# Designing a minibinder for a Flavobacteriales GIN domain protein

The target, an auto-transporter adhesin head GIN domain-containing protein from Flavobacteriales: MRIWFVSLFLLVATFCYSQKSIKKKFRGTYEGEIPSYQVFNGSLPLEIAKTSISVELSKSKISMKIGMLSYEGNLSLSSTETEIIILATIEGLSIPEKITLNKKNKAMIRFGRSPQPNARLTKVKRSKK

The starting binder, 93 residues long: SSEELFIELGRLILKLSEDNLEEIIEILERLIELSSGAAKKMLKNFLSRFKKAIDEGKSPEELYKMAVNFFFLFFALTQDSPDDYYFFAELAQ

Predicted complex (target, then binder):
């Protein structure tokens, strides 16, 4: 048996264990917008309007609202020193959502898919009152 | 195929008028039959909202904005082709 199968399995297991749940300080609601963008068929532009986006992070799930669409995903987490990387797998969709979350300032980026641009989201402050 | 139906849906939405609303609904229903999971739920939710907007007498402009917004959001979530230019070229025809 090749050692790289064992290494790949350990790597996957390590990511699953260490990053399966989102720490409490990062849980909550993040809001932003997908910027407007143009699609082209040669010289004729079609403008796609900016669209509101909301991301709710809980312990082990992600909930997404983009305009009128709403869906939930299962998380696969990894991290660097500065970011949490979230891959959200949604049942019935072939492409996972990719989201990065800055550990220091909690800035969130939801990666779009060309020609749809990335969205920047900020954590909604909870009322402590 | 479901891809061909999706392209045809896009063509109809970009030319949305009172005259093609029934055809848009029919293609949405066919796409719902061919889909599963979250994609099916999204299509059903949109079709329900679209029919409701028609019943409420929303203008063709309002229906267009709603449908275009849905179409490109749904495309972004469900289609990831290395040939995005090809898709838009087909849509423009």
């Amino acid at each position: 048996m090749r050692i790289w199968f064992v290494s790949l399995f350990l790597l996957v297991a390590t990511f699953c264990y260490s990053q399966k749940s989102i720490k409490k300080k990062f849980r909550g609601t993040y809001e932003g917008e997908i910027p407007s963008y143009q699609v082209f068929n040669g010289s004729l532009p079609l403008e796609i309007a900016k669209t509101s986006i909301s991301v709710e992070l809980s312990k082990s799930k992600i909930s997404m609202k983009i305009g009128m669409l709403s869906y939930e995903g299962n998380l696969s987490l990894s991290s660097t020193e500065t970011e949490i990387i979230i891959l959200a797998t949604i049942e019935g969709l072939s492409i996972p959502e990719k989201i990065t979350l800055n550990k220091k300032n909690k800035a969130m980026i939801r990666f779009g898919r060309s020609p749809q641009p990335n969205a920047r989201l900020t954590k909604v402050k909870r009322s402590k009152k | 195929s479901s891809e061909e139906l999706f392209i045809e849906l896009g063509r109809l939405i970009l030319k949305l008028s009172e005259d093609n609303l029934e055809e848009i609904i029919e293609i949405l229903e066919r796409l719902i039959e061919l889909s599963s999971g979250a994609a099916k739920k999204m299509l059903k939710n949109f079709l329900s909202r679209f029919k409701k907007a028609i019943d409420e007498g929303k203008s063709p402009e309002e229906l267009y904005k709603m449908a275009v917004n849905f179409f490109f959001l749904f495309f972004a979530l469900t289609q990831d082709s290395p040939d995005d230019y090809y898709f838009f070229a087909e849509l423009a025809q």

The site spans target strands carrying V39, L46, I48, T51, I66, L69 and Y71, and loops carrying M68, I95 and R113 through Q116. The binder meets it mainly with helices 3 and 4. All structures and binding effects here are computed, and none are measured. Each mutant is built on the current lead, the best design so far, and compared with it. Swaps always refer to binder residues.

1. S36->Q/D80->K/D84->L changes loop residues: S36 is free of the target, D80 rests against target I95, and D84 grazes target S114 and P115. The mutant is predicted to bind worse. K80 adds a backbone hydrogen bond to target R113, but binder F72 and F88 both lose target V39, which may outweigh the gains. The starting design remains the lead.

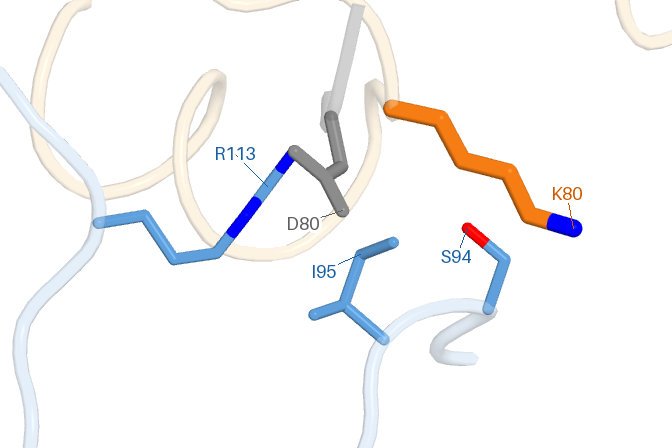
D80->K near target S94, I95 and R113, with the old side chain gray, the new one orange and target residues blue. Each close-up shows one of several predicted models, with close polar atoms joined by dashes; the text counts only contacts that most of the models share.

2. N69->A removes a helix 4 side chain that hydrogen-bonds to target T51. Predicted affinity is about the same, and the lead stands. Alanine makes no lasting contact, so the bond seems to add little, perhaps because water serves these polar groups equally well.

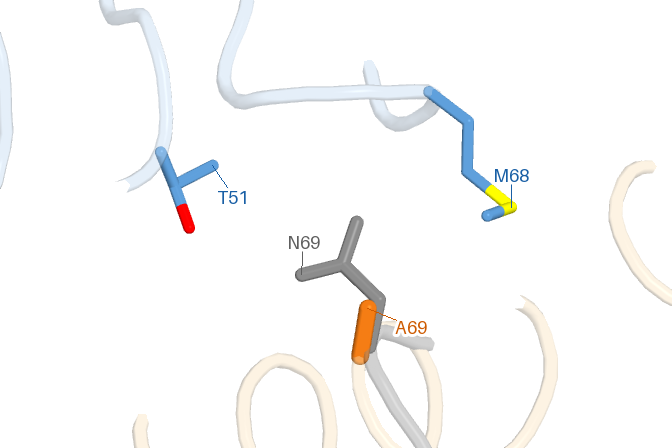
N69->A beside target T51 and M68.

3. L73->A shortens a helix 4 residue lying against target T51, I66 and L69. This mutant is predicted to bind better and becomes the current lead. Alanine keeps only target L69. Improvement despite lost contacts suggests that leucine crowds this spot.

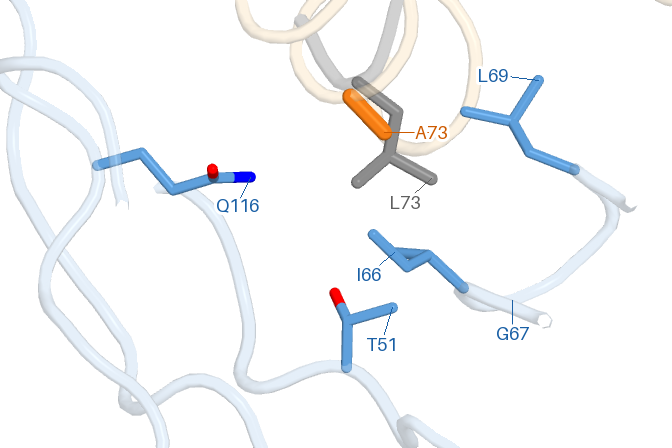
L73->A among target T51, I66, L69 and Q116.

4. F72->V/A73->D alters neighbors on helix 4, where F72 covers target V39, L46 and I48, and A73 touches target L69. Predicted affinity is much lower, so the pair is dropped. V72 reaches only I48, D73 still meets L69, and binder A76 loses target Q116. Either lost hydrophobic contact or the new charge could be responsible.

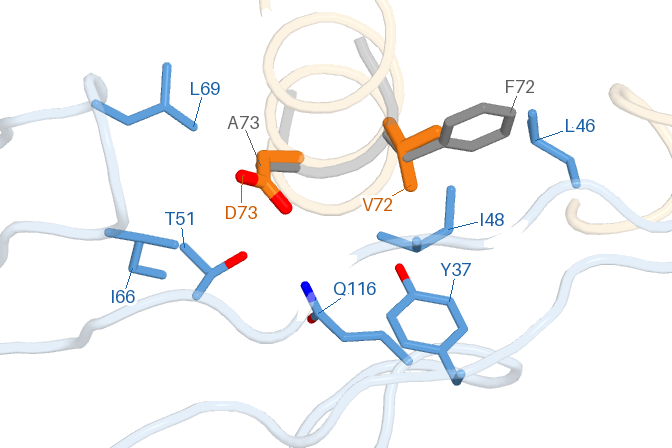
F72->V/A73->D with target L46, I48, I66 and L69.

5. F72->V alone replaces the ring over target V39, L46 and I48. It is predicted to bind far worse and is discarded. Valine again holds only I48, and binder A76 and F88 lose target Q116 and P115. This swap is enough to account for the previous result, probably because valine cannot span the hydrophobic patch.

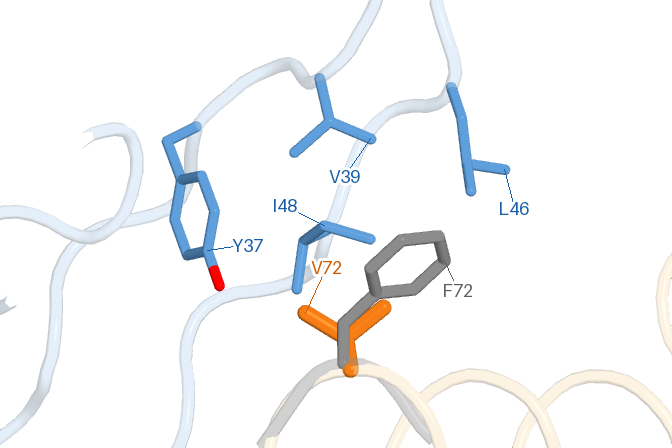
F72->V facing target Y37, V39, L46 and I48.

6. A73->R puts a long, positive side chain where alanine touches target L69. Predicted affinity falls sharply, and alanine stays. Arginine hydrogen-bonds to target T51 and the target A49 backbone, but binder N69 loses T51, and binder F46 and M66 lose target M68. Making room for arginine seems to disturb the surrounding fit.

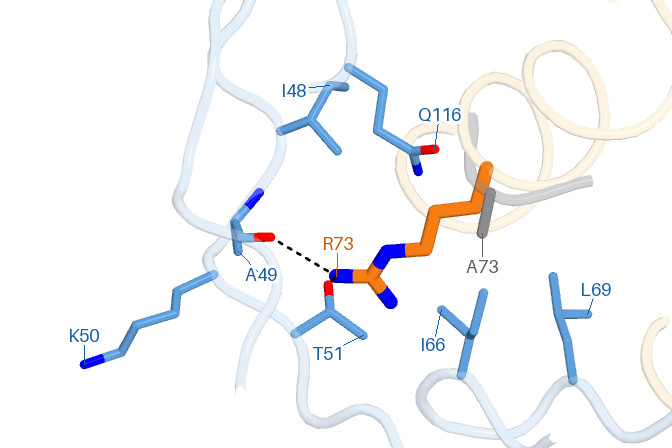
A73->R near target A49, T51, I66 and L69.

7. A76->G/Q79->K/S81->H covers the end of helix 4 and the next loop. A76 touches target Q116 and hydrogen-bonds through its backbone to target R113, Q79 lies against R113, and S81 skims target I95. The mutant is predicted to bind much worse and is set aside. All three new residues only brush R113. Glycine may loosen the helix and lysine may repel the arginine, though neither is tested alone.

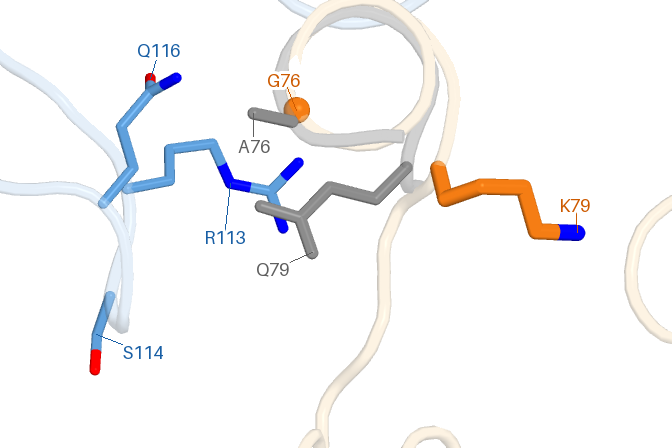
A76->G/Q79->K beside target R113, S114 and Q116.

8. L77->A trims a helix 4 leucine resting on target Y71. Predicted affinity is far lower, so leucine is retained. A77 makes a backbone hydrogen bond to target R113 but no longer reaches the tyrosine. Nonpolar bulk appears to be worth more here than that bond.

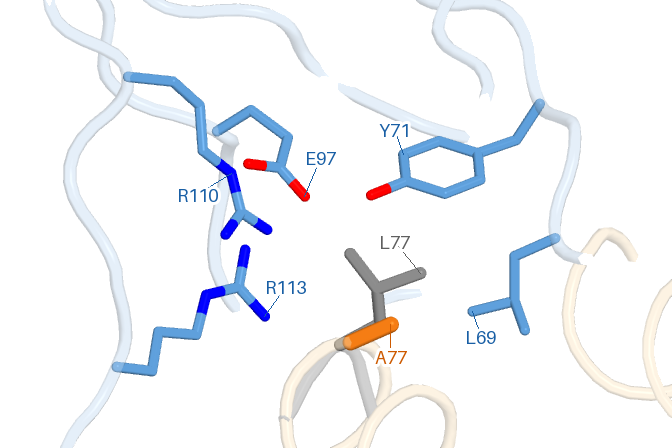
L77->A near target L69, Y71 and R113.

9. L14->I/F46->I/A92->K spans helices 1, 3 and 5, where the original residues respectively graze target L46, press on target M68 and touch target N41. The mutant is predicted to bind far worse and is not kept. It cannot be placed reliably on the target, so contacts offer no explanation.

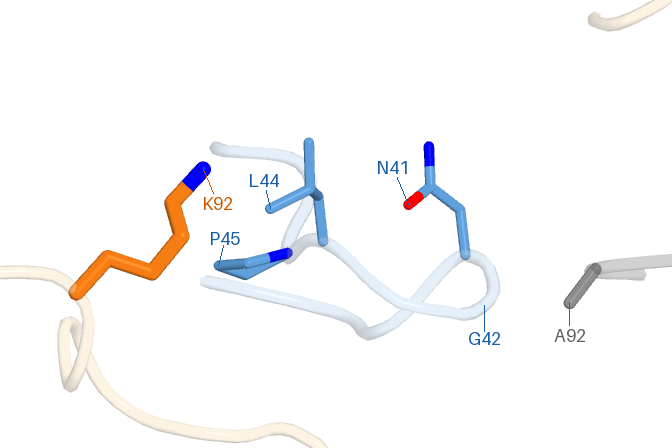
A92->K, overlaid on the lead's pose, near target N41, G42, L44 and P45.

10. G37->F/A73->H/D80->K replaces a loop glycine skimming target E91, the alanine at target L69, and an aspartate now hydrogen-bonded to target S94. Predicted affinity drops steeply, leaving the lead unchanged. F37 finds no steady partner, H73 shifts to target T51 and I66, and K80 only grazes S94. Binder A38 also loses its backbone bond to E91. Crowding at 73 is plausible, but any of the swaps could contribute.

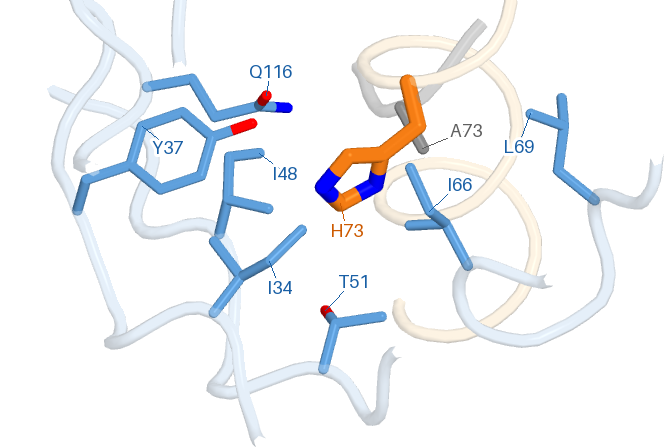
A73->H among target T51, I66, L69 and Q116.

11. K41->R/F72->V/Q79->E changes a helix 3 lysine with no regular target contact, the ring over target V39, L46 and I48, and the glutamine against target R113. This combination is predicted to bind much worse and is dropped. No dependable binding arrangement emerges. F72->V is the obvious suspect, given its effect alone.

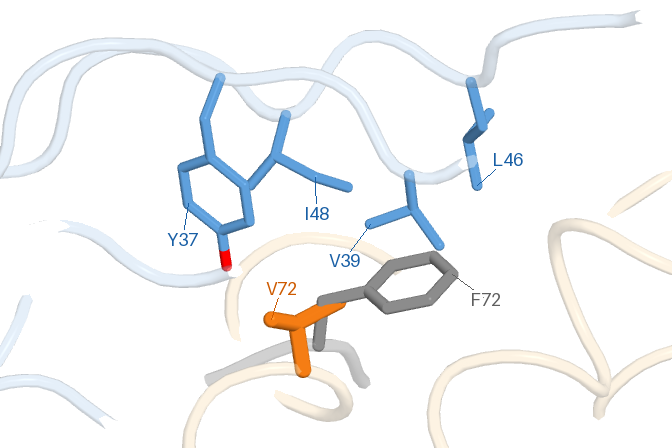
F72->V with target Y37, V39, L46 and I48.

12. M66->I/Q79->N alters a helix 4 contact with target M68 and the loop contact with target R113. Predicted affinity is much lower, and neither swap is kept. Isoleucine still meets M68, N79 hydrogen-bonds to R113 through its backbone, and binder A73 loses target L69. These modest shifts do not readily explain so large a drop.

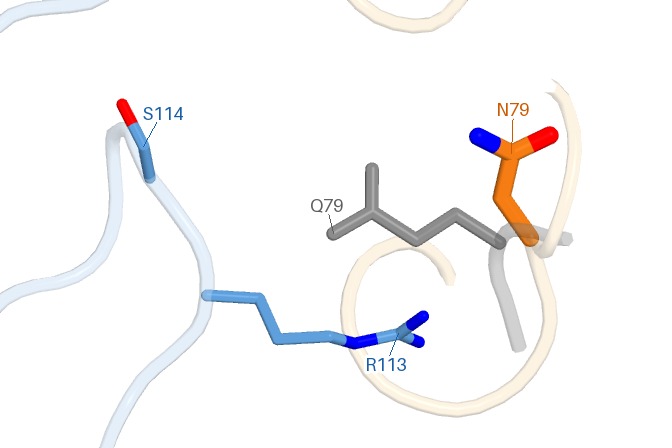
Q79->N beside target R113 and S114.

13. M42->N/R49->K changes helix 3, where M42 lies against target L69 and Y71, and R49 against target M68. The mutant is predicted to bind better and takes over as the current lead. N42 keeps L69 and hydrogen-bonds to the target S70 backbone, while K49 keeps M68. Binder A38 loses its bond to target E91, but binder F74 and L77 gain L69, and L77 also reaches target L93. The smaller asparagine may let helix 4 settle closer, though the swaps share the credit.

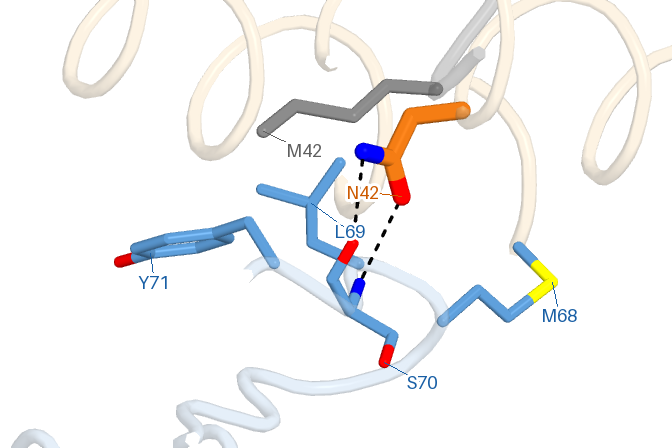
M42->N along target M68, L69, S70 and Y71.

14. F74->K/A76->D brings charges into helix 4, where F74 touches target L69 and the A76 backbone hydrogen-bonds to target R113. Predicted affinity is far lower, so the lead holds. The complex has no trustworthy modelled arrangement. Burying charges in place of nonpolar groups is a possible cause.

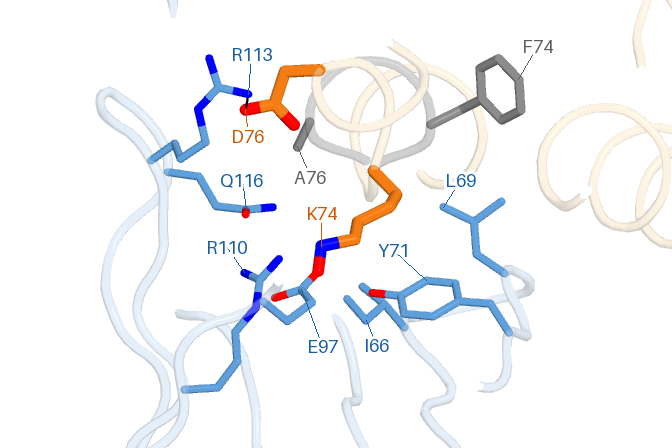
F74->K/A76->D near target L69, Y71, R113 and Q116.

15. Y64->F/D83->K changes a helix 4 tyrosine grazing target L46 and a loop aspartate grazing target S114. The pair is predicted to bind worse and is left behind. F64 sits more firmly on L46, while K83 has no steady contact. Binder L77 loses target L69 and its backbone bond to target R113, which may cost more than the new contacts repay.

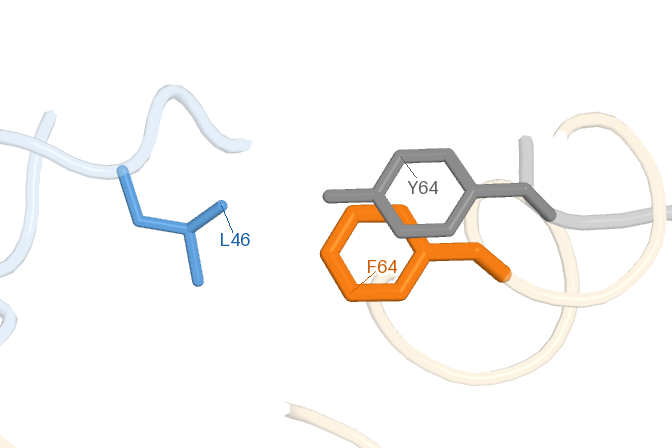
Y64->F next to target L46.

16. A38->V/A73->D/D83->N replaces a helix 3 alanine skimming target Y71, I90 and E91, the alanine at target L69, and the aspartate near target S114. Predicted affinity is higher, making this the current lead. V38 settles against Y71 and I90, plausibly filling a hydrophobic gap. D73 touches target I66 and L69 and hydrogen-bonds to target Q116, while N83 still only brushes S114. No swap is isolated, but with F72 present, a short polar residue at 73 is evidently accommodated.

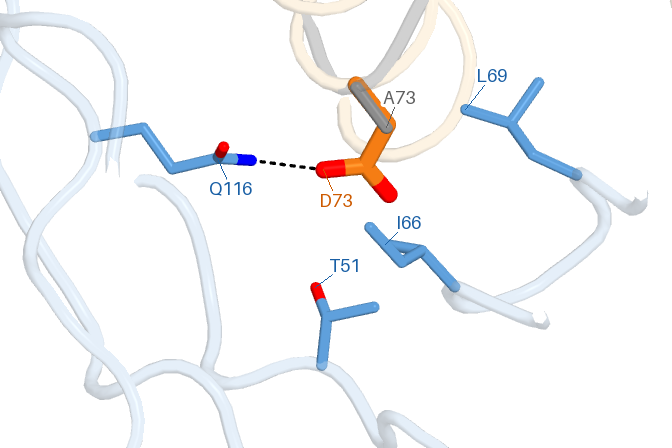
A73->D among target T51, I66, L69 and Q116.

17. Y86->L changes a helix 5 residue with no lasting target contact. Predicted affinity is essentially unchanged, and the swap is not adopted. Leucine also stays clear of the target, which likely explains the indifference.

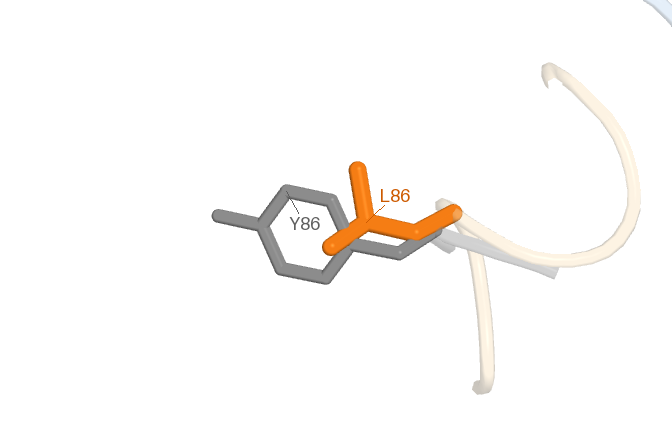
Y86->L, with no target residue close enough to be drawn.

The best design overall is mutant 16, which is predicted to bind far better than the start. Its net changes are A38->V/M42->N/R49->K/L73->D/D83->N, giving: SSEELFIELGRLILKLSEDNLEEIIEILERLIELSSGVAKKNLKNFLSKFKKAIDEGKSPEELYKMAVNFFFDFFALTQDSPNDYYFFAELAQ

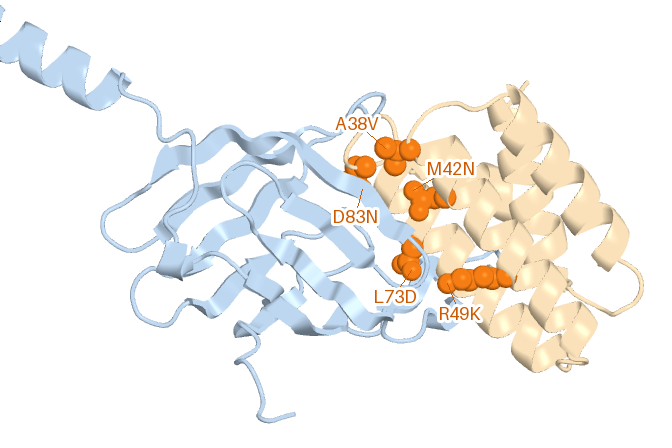
The final complex, with the target pale blue, the binder pale orange and side chains that differ from the start as orange spheres.

The predictions favor a binder built around hydrophobic contacts from helix 4. The clearest requirements are a large nonpolar side chain at 72, here phenylalanine over target V39, L46 and I48, and leucine at 77 against target L69, Y71 and L93. Between them, position 73 does best when short: alanine, or aspartate reaching target Q116.

Evidence from combined swaps supports valine at 38 against target Y71 and I90, and asparagine at 42 bonded to the target S70 backbone, alongside K49 and N83. It also argues for keeping binder F46 and M66 at target M68, and leaving binder F74, A76, Q79 and D80 as they are. Binder positions 69 and 86 tolerate the swaps tried.

The predictions disfavor shrinking 72 or 77, placing arginine or perhaps other bulky residues at 73, and charging 74 and 76 together. For this target, a new hydrogen bond seems a poor trade when it costs hydrophobic packing.